Q: What is the target, and what does the starting binder look like?
A: The target is a cupredoxin-like domain-containing protein from Alicyclobacillus, possibly only one domain of it. Cupredoxin folds are compact β-sandwiches, best known from copper proteins. The binder is a nanobody, a single antibody domain. Residues are numbered sequentially along each chain shown, not by an antibody scheme.
Target sequence: MPRWMAAAAVCLVCVFPANAEAAARTVEIQATDQGFVPANVIAMVDQPIHLHVVNKGTRVHQFSIPFYRIFSRNLGPGEVTDIEFAPWTQGRYEMASDPGGNMSPEFRGWFIVTDQK
Starting nanobody: QVQLVESGGGLVRPGGSLRLSCAASGSTFGINIMGWYRQAPGKQRELVARIKNDGSIKYADSVKGRFTISRDNAKNAVYLQMNSLKPEDTAVYYCNARSFSPGHKFYWGQGTQVTVSS

Predicted structure:
């Protein structure tokens, strides 16, 4: 009874999540206490994108793109949110952190959607 | 909350035709856009065609003139007629639905293989 045979049973979980064969390219976004890093994200119309947002700050932050009706929960330090979608309208759209939900974001960035590579 | 069920994939010779079907079920009220994406091994998933509730349609340049998307809003179903198939059309085809209410939701089917082989 090899030890690697027992590890194979654990790999059952790895197969399901890992077989998201690049449905979308991943963009890492850090919410810091001073703003988003990167502050500008470029996407293509109708191309799936995966936003991996992590709070690297010491305060509560949030991630939103209001035009696309994307609003994350509040993120405590070290917390993450994952968002997958495909934008359908080219343009320049605000990304924001508004943990108070009062339409007074603490900082902004830009989500830029092009229709050319 | 929304389930997409695809059918119609298969093996076909170059120049042949296939018709893909996809039906949405579950909480379908807010679905505004349905469409088809495809993914070949080692490539990113790319748009093939999509249709909005208002009937507006977009095709990828590589399929324009050969593929036709249509929608039955009453059934929340979308169809892709694929004519004049080429080996480069070989991919897994995924049905996609985008719902704006409540909030933004983005749904995939499980995929159906289309293989165009001489």
């Amino acid at each position: 009874m090899p030890r690697w045979m027992a590890a194979a049973a654990v790999c059952l979980v790895c197969v399901f999540p890992a077989n998201a064969e690049a449905a979308a390219r991943t963009v890492e976004i850090q919410a810091t206490d001073q703003g988003f890093v990167p502050a500008n994200v470029i996407a293509m119309v109708d191309q799936p994108i995966h936003l991996h947002v992590v709070n690297k700050g010491t305060r509560v932050h949030q991630f939103s793109i209001p035009f696309y009706r994307i609003f994350s929960r509040n993120l405590g330090p070290g917390e993450v949110t994952d968002i997958e979608f495909a934008p359908w309208t080219q343009g320049r759209y605000e990304m924001a952190s508004d943990p108070g939900g009062n339409m007074s974001p603490e900082f902004r960035g830009w989500f830029i959607v092009t229709d050319q590579k | 909350q929304v389930q997409l069920v695809e059918s119609g994939g298969g093996l076909v010779r170059p120049g042949g035709s296939l018709r893909l079907s996809c039906a949405a079920s579950g909480s379908t009220f807010g679905i505004n856009i349905m469409g088809w994406y495809r993914q070949a091994p080692g490539k990113q998933r790319e748009l093939v065609a999509r249709i909005k509730n208002d009937g507006s349609i977009k095709y990828a340049d590589s399929v324009k003139g050969r593929f036709t998307i249509s929608r039955d809003n009453a059934k929340n179903a979308v169809y892709l007629q694929m004519n004049s198939l080429k080996p480069e059309d070989t991919a897994v085809y995924y049905c996609n639905a985008r719902s704006f209410s409540p909030g933004h939701k983005f749904y995939w089917g499980q995929g159906t293989q289309v293989t165009v082989s001489s």

Q: Where on the target does the nanobody sit, and how?
A: On a patch made mostly of loops, plus a short strand stretch at E84 and F85. It mixes acidic residues (D46, D115, E84) with apolar ones (P48, F85, A86, W88). In the starting model, the binder's R50, K58 and R98 form salt bridges with the target's D46. Its I33, F100 and H104 lie against W88, and F106 covers E84, F85 and A86. Framework residues add more: Y37 and W108 touch P48, for instance. All of this is computed: the structures are models, and each outcome is a predicted shift in binding that nobody has measured.

Q: Take the first candidate, R50→L. R50 is in CDR2 and pairs with the target's D46. What happens with leucine there?
A: It is a poorer predicted binder, so the template keeps R50. The model gives no trustworthy placement for L50, so its contacts can't be read. A likely reason is charge: leucine is apolar and cannot form a salt bridge with D46.

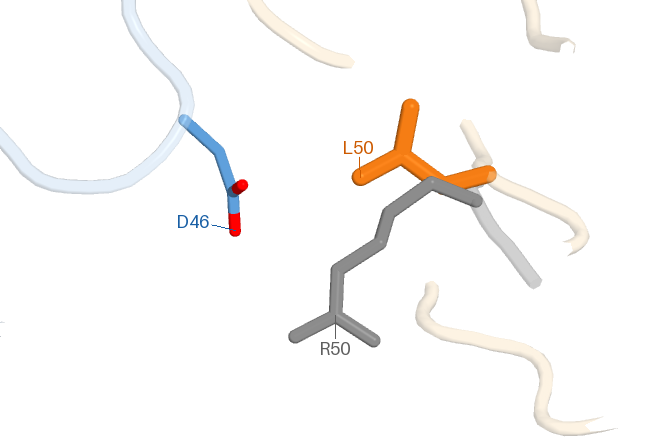
Close-up of the R50→L mutation beside the target's D46, with the old side chain in gray, the new one in orange and the target in blue. The close-ups each come from a single predicted structure, whose polar contacts are dashed; the text follows the consensus of the predictions, so the two can differ.

Q: Next is F106→W, in CDR3. F106 lies against the target's E84, F85 and A86. Does a larger aromatic suit that spot?
A: The mutation is predicted to impair binding badly, and F106 stays. Again the new side chain has no reliable position. Tryptophan is also aromatic, so the trouble may be its extra bulk.

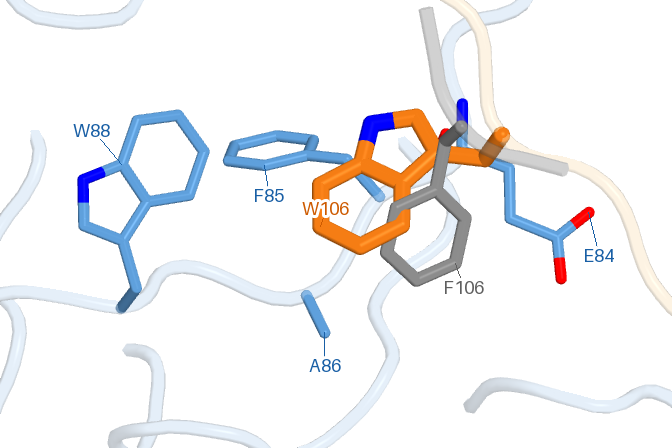
Close-up of the F106→W mutation with the target's E84, F85, A86 and W88.

Q: What about a charged residue at the same place, F106→K? The target's E84 is right there.
A: Even so, this candidate is a far poorer predicted binder, and the template is unchanged. K106 is not placed with any confidence. The inference is that a nearby acid does not make up for putting a charge where phenylalanine had apolar contacts with F85 and A86.

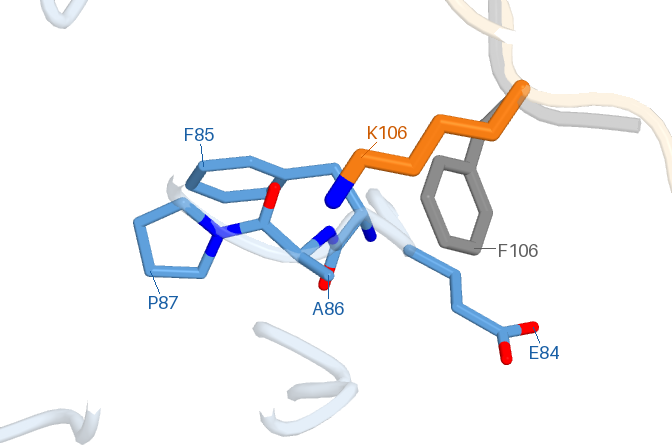
Close-up of the F106→K mutation, laid onto the earlier design's pose, with the target's E84, F85, A86 and P87.

Q: Back to CDR2 for K52→A. What does K52 do in the template?
A: Very little: it only grazes the target's W88. Cutting it back to alanine leaves predicted binding about the same, and the template keeps K52. A52 has no lasting contact with the target. Elsewhere, R50 now lies against D46 while I33 loses its contact with W88. Since K52 contributed so little, a small effect is unsurprising.

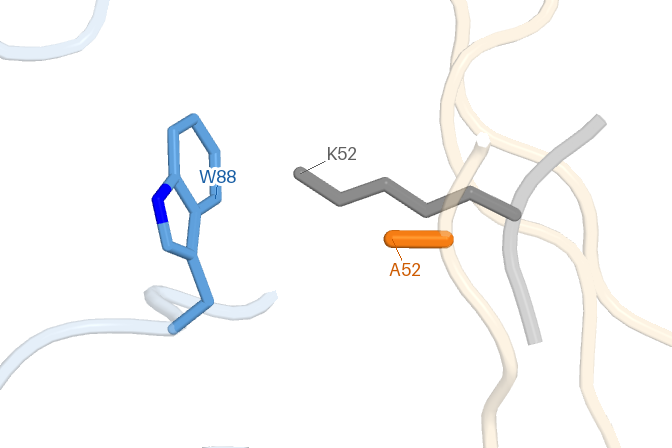
Close-up of the K52→A mutation near the target's W88.

Q: Then N32→F, in CDR1. Does N32 touch the target at all?
A: Not steadily. With phenylalanine, the candidate is a better predicted binder, and F32 is carried into the template. F32 now rests on the target's W88, plausibly because one aromatic ring suits another. Two contacts also appear elsewhere: K58 adds a salt bridge with D115, and F106 reaches P48.

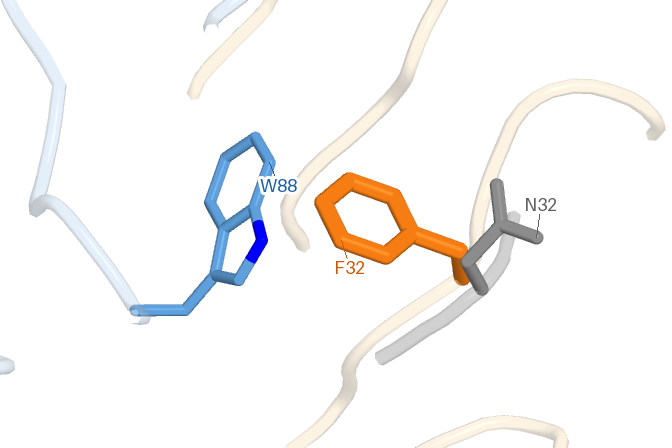
Close-up of the N32→F mutation beside the target's W88.

Q: With F32 in place, F106→Q is tried. F106 now covers the target's P48, E84, F85 and A86. Can a polar, uncharged side chain take over?
A: Predicted binding falls sharply, so F106 remains. Q106 has no dependable placement in the model. Glutamine's polar end is probably a poor exchange for an apolar ring among P48, F85 and A86.

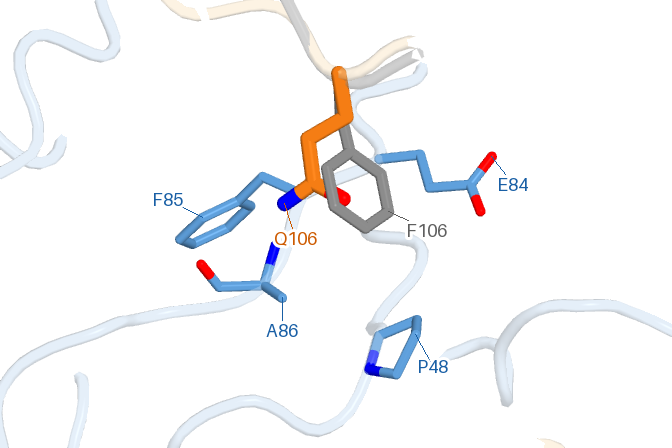
Close-up of the F106→Q mutation, laid onto the earlier design's pose, with the target's P48, E84, F85 and A86.

Q: Now K58→N in CDR2. What is at stake there?
A: Two salt bridges, since K58 pairs with both D46 and D115 of the target. Asparagine makes a far poorer predicted binder, and K58 stays in the template. The position of N58 is too uncertain to interpret, but asparagine is neutral, so it can offer neither acid a charged partner.

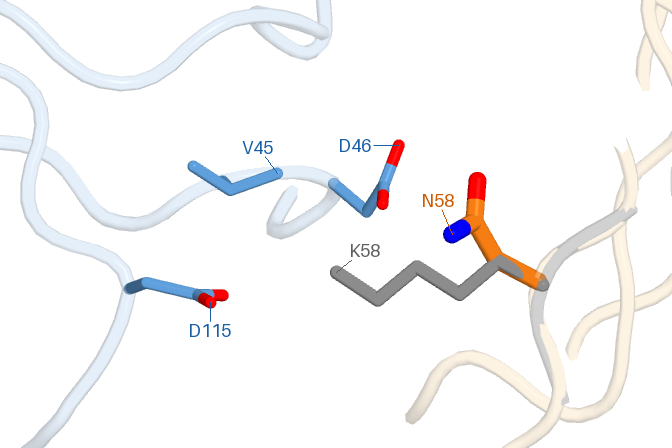
Close-up of the K58→N mutation, laid onto the earlier design's pose, with the target's V45, D46 and D115.

Q: R50 comes up again, this time as R50→F. Is the arginine still paired with D46?
A: Only loosely; in this template's model it hardly contacts D46. Yet the candidate is predicted to bind far more weakly, and R50 is retained. F50 cannot be placed reliably. Loss of positive charge near D46 is the likely cause, though so faint a contact does not explain the size of the drop.

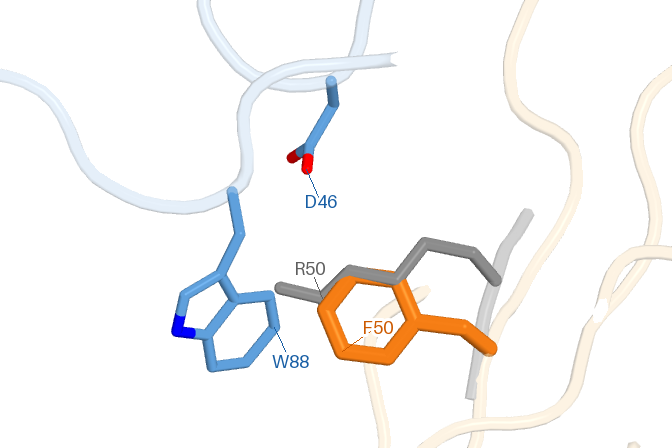
Close-up of the R50→F mutation with the target's D46 and W88.

Q: At position 32, the next mutation is F32→V. Phenylalanine rests on the target's W88; is any apolar side chain enough?
A: Apparently not: this is a poorer predicted binder, and F32 stays. V32 makes no steady contact with the target, and K58 loses its salt bridge with D115. Valine is apolar but smaller and not aromatic, which may be why it fails to replace the contact with W88.

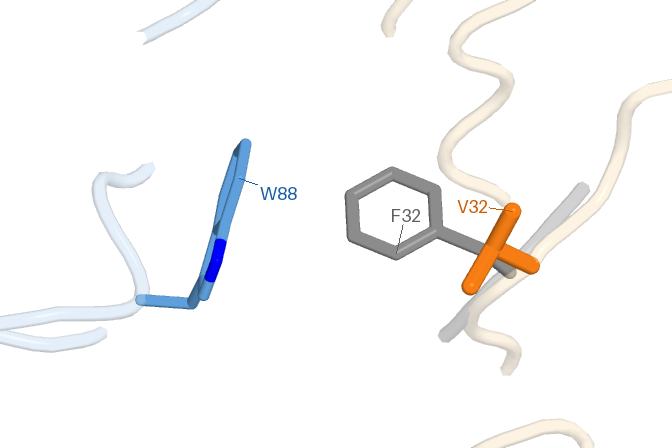
Close-up of the F32→V mutation beside the target's W88.

Q: What of R50→Y, which has a ring but also a hydroxyl that could hydrogen-bond?
A: That hydroxyl does not rescue it. The candidate is a far poorer predicted binder, and the template still has R50. Y50 gets no credible placement. Tyrosine is normally uncharged, so, as with leucine and phenylalanine, the missing positive charge is the simplest explanation.

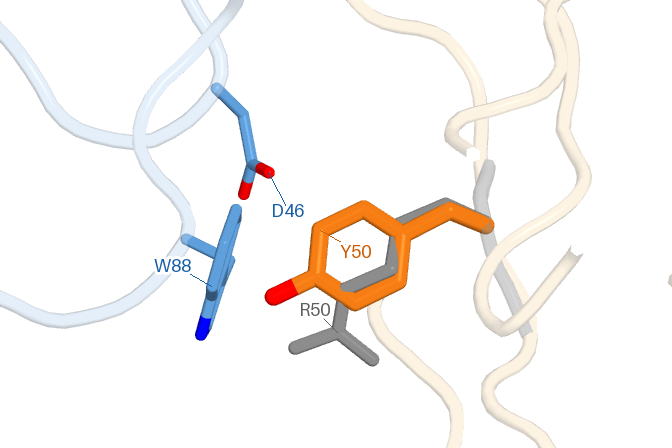
Close-up of the R50→Y mutation, laid onto the earlier design's pose, with the target's D46 and W88.

Q: F106→I keeps position 106 apolar. F106 touches the target's P48, E84, F85 and A86; how does isoleucine compare?
A: Much worse, by prediction, so F106 is kept. This time the new side chain can be read: I106 still meets E84 and F85 but no longer P48 or A86, while R98 comes to lie against A86. Isoleucine is shorter and branched, so it may cover less of the patch.

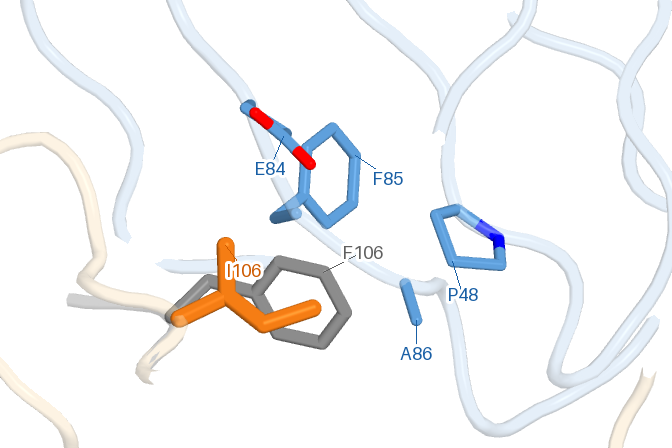
Close-up of the F106→I mutation with the target's P48, E84, F85 and A86.

Q: R98→K, in CDR3, keeps the positive charge. What does R98 hold in the template?
A: A salt bridge with the target's D46 and a side-chain hydrogen bond to the backbone of A86. Lysine is predicted to impair binding, and R98 remains. K98 sits against A86 and W88 instead, without either polar contact. K58 also loses D115, and F106 loses P48. Arginine can form more hydrogen bonds than lysine, which may be why charge alone falls short.

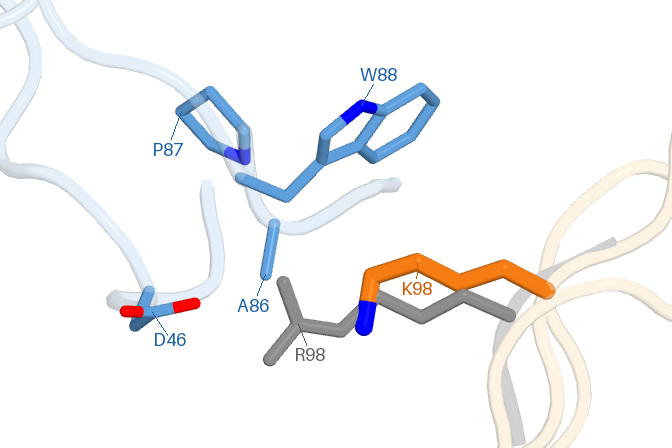
Close-up of the R98→K mutation with the target's D46, A86, P87 and W88.

Q: Does proline work in place of the same phenylalanine, as F106→P?
A: The prediction is strongly against it, and the template does not change. P106 has no position worth trusting. Proline is small and rigid, so it probably cannot cover P48, E84, F85 and A86 as phenylalanine does.

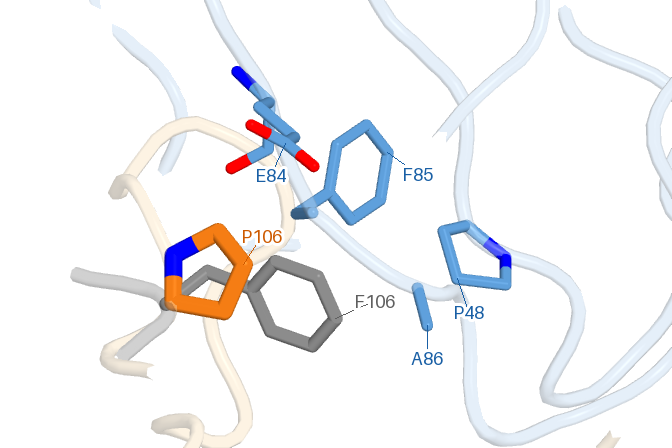
Close-up of the F106→P mutation, laid onto the earlier design's pose, with the target's P48, E84, F85 and A86.

Q: Elsewhere in CDR3 there is F100→L. F100 lies against the target's R69 and W88. Does losing the ring matter?
A: Hardly: the two are predicted to bind about equally well, and the template keeps F100. L100 touches the same two residues, R69 and W88. Leucine is also apolar, which seems to be enough to hold this contact level.

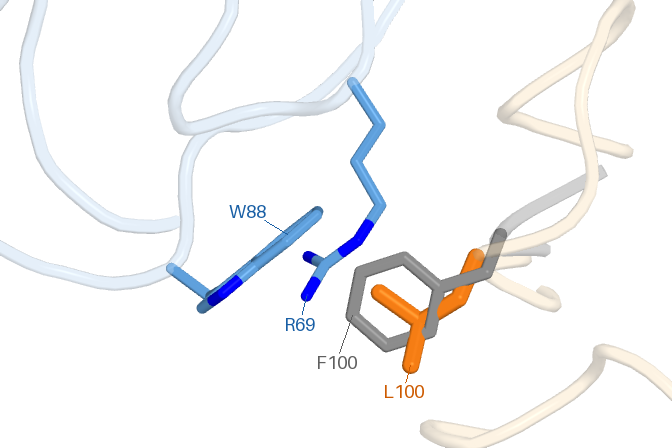
Close-up of the F100→L mutation with the target's R69 and W88.

Q: Now F106→M. Methionine is apolar like phenylalanine, but unbranched and flexible. What does it do?
A: It gives a better predicted binder, and M106 enters the template beside F32. M106 keeps all four of phenylalanine's contacts: P48, E84, F85 and A86. R98 also gains, lying against A86 and hydrogen-bonding to the backbone of P87. Perhaps the flexible side chain covers the patch while letting R98 settle better.

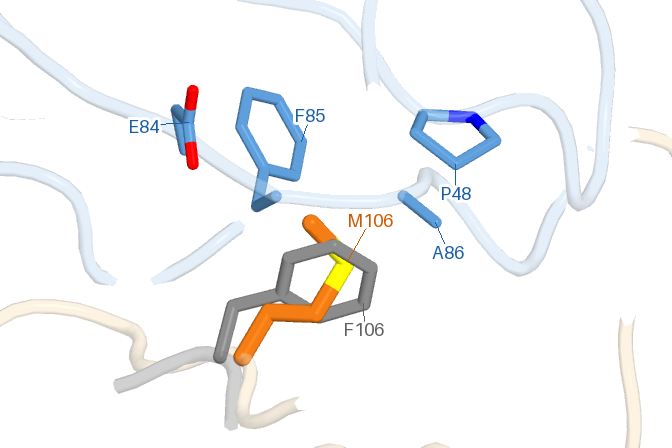
Close-up of the F106→M mutation with the target's P48, E84, F85 and A86.

Q: With M106 in place, F100→W enlarges the aromatic that touches R69 and W88. Is the extra size useful?
A: Yes, according to the prediction: this is a better binder than the template, so W100 is carried forward. The contacts are mixed. W100 stays on R69 but no longer on W88, and M106 leaves P48, while K105 gains a side-chain hydrogen bond to the backbone of Y68. That new bond may help, but the contacts do not fully explain the gain.

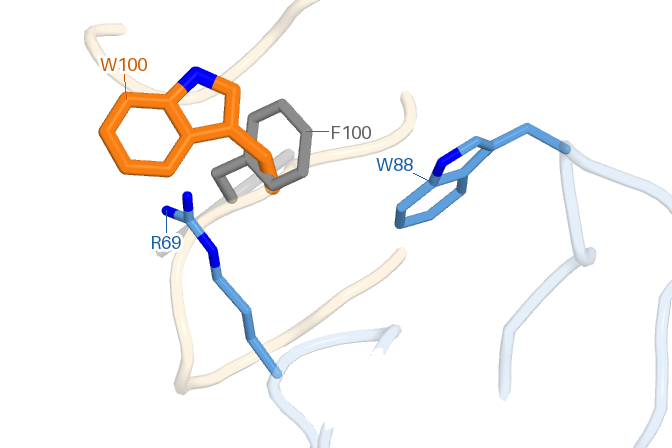
Close-up of the F100→W mutation with the target's R69 and W88.

Q: And R50→H? In this template R50 again has its salt bridge with the target's D46.
A: Histidine makes a far poorer predicted binder, so R50 stays. H50 just grazes D46. K58 loses D115, and the hydrogen bonds from R98 to P87 and K105 to Y68 go too, though R45 gains one from its own backbone to Q47. Histidine is shorter than arginine and mostly neutral at ordinary pH, a likely reason the pairing fails.

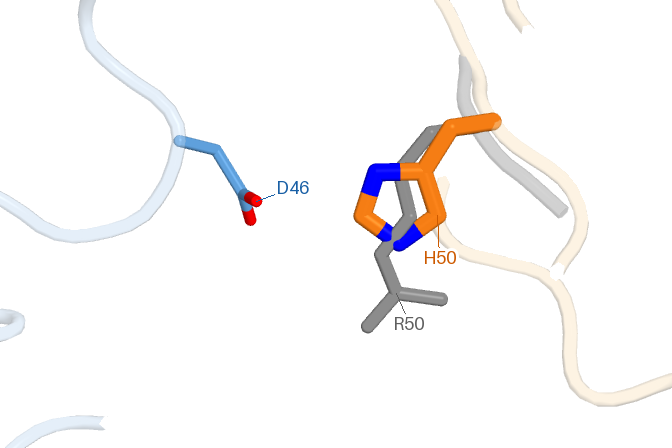
Close-up of the R50→H mutation beside the target's D46.

Q: Which design comes out on top?
A: The template with N32→F, F106→M and F100→W, a far better predicted binder than the starting nanobody.
Final nanobody: QVQLVESGGGLVRPGGSLRLSCAASGSTFGIFIMGWYRQAPGKQRELVARIKNDGSIKYADSVKGRFTISRDNAKNAVYLQMNSLKPEDTAVYYCNARSWSPGHKMYWGQGTQVTVSS

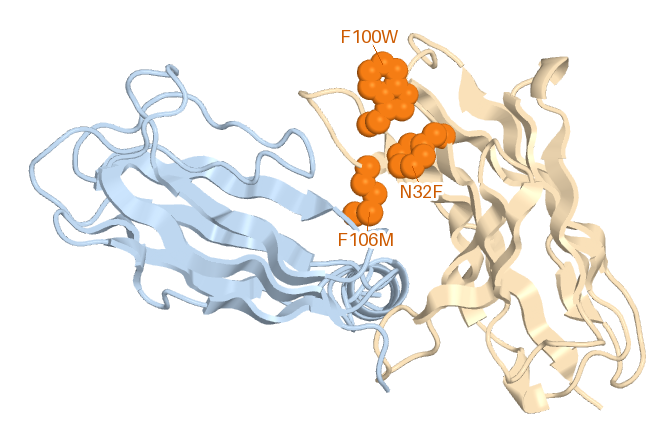
The whole final complex, with the target in pale blue, the nanobody in pale orange and the side chains that differ from the start as orange spheres.

Q: So what does this target want from a binder?
A: The predictions favor positive charge facing the acids. Position 50 wants arginine: leucine, phenylalanine, tyrosine and histidine all lose out. Position 58 wants its lysine near D46 and D115, at least over neutral asparagine. Position 98 wants arginine specifically, as lysine falls short.

The apolar patch is just as demanding. Position 106 favors methionine, then phenylalanine; avoid tryptophan, isoleucine, proline, glutamine and lysine there. Being apolar is not enough, so size and shape probably matter too. Position 32 favors phenylalanine against W88, over both asparagine and valine. Position 100 is more tolerant: leucine matches phenylalanine, and tryptophan does better, for reasons the contacts leave partly open. Position 52 contributes little, at least when cut to alanine. Whether any of these designs really binds remains unknown.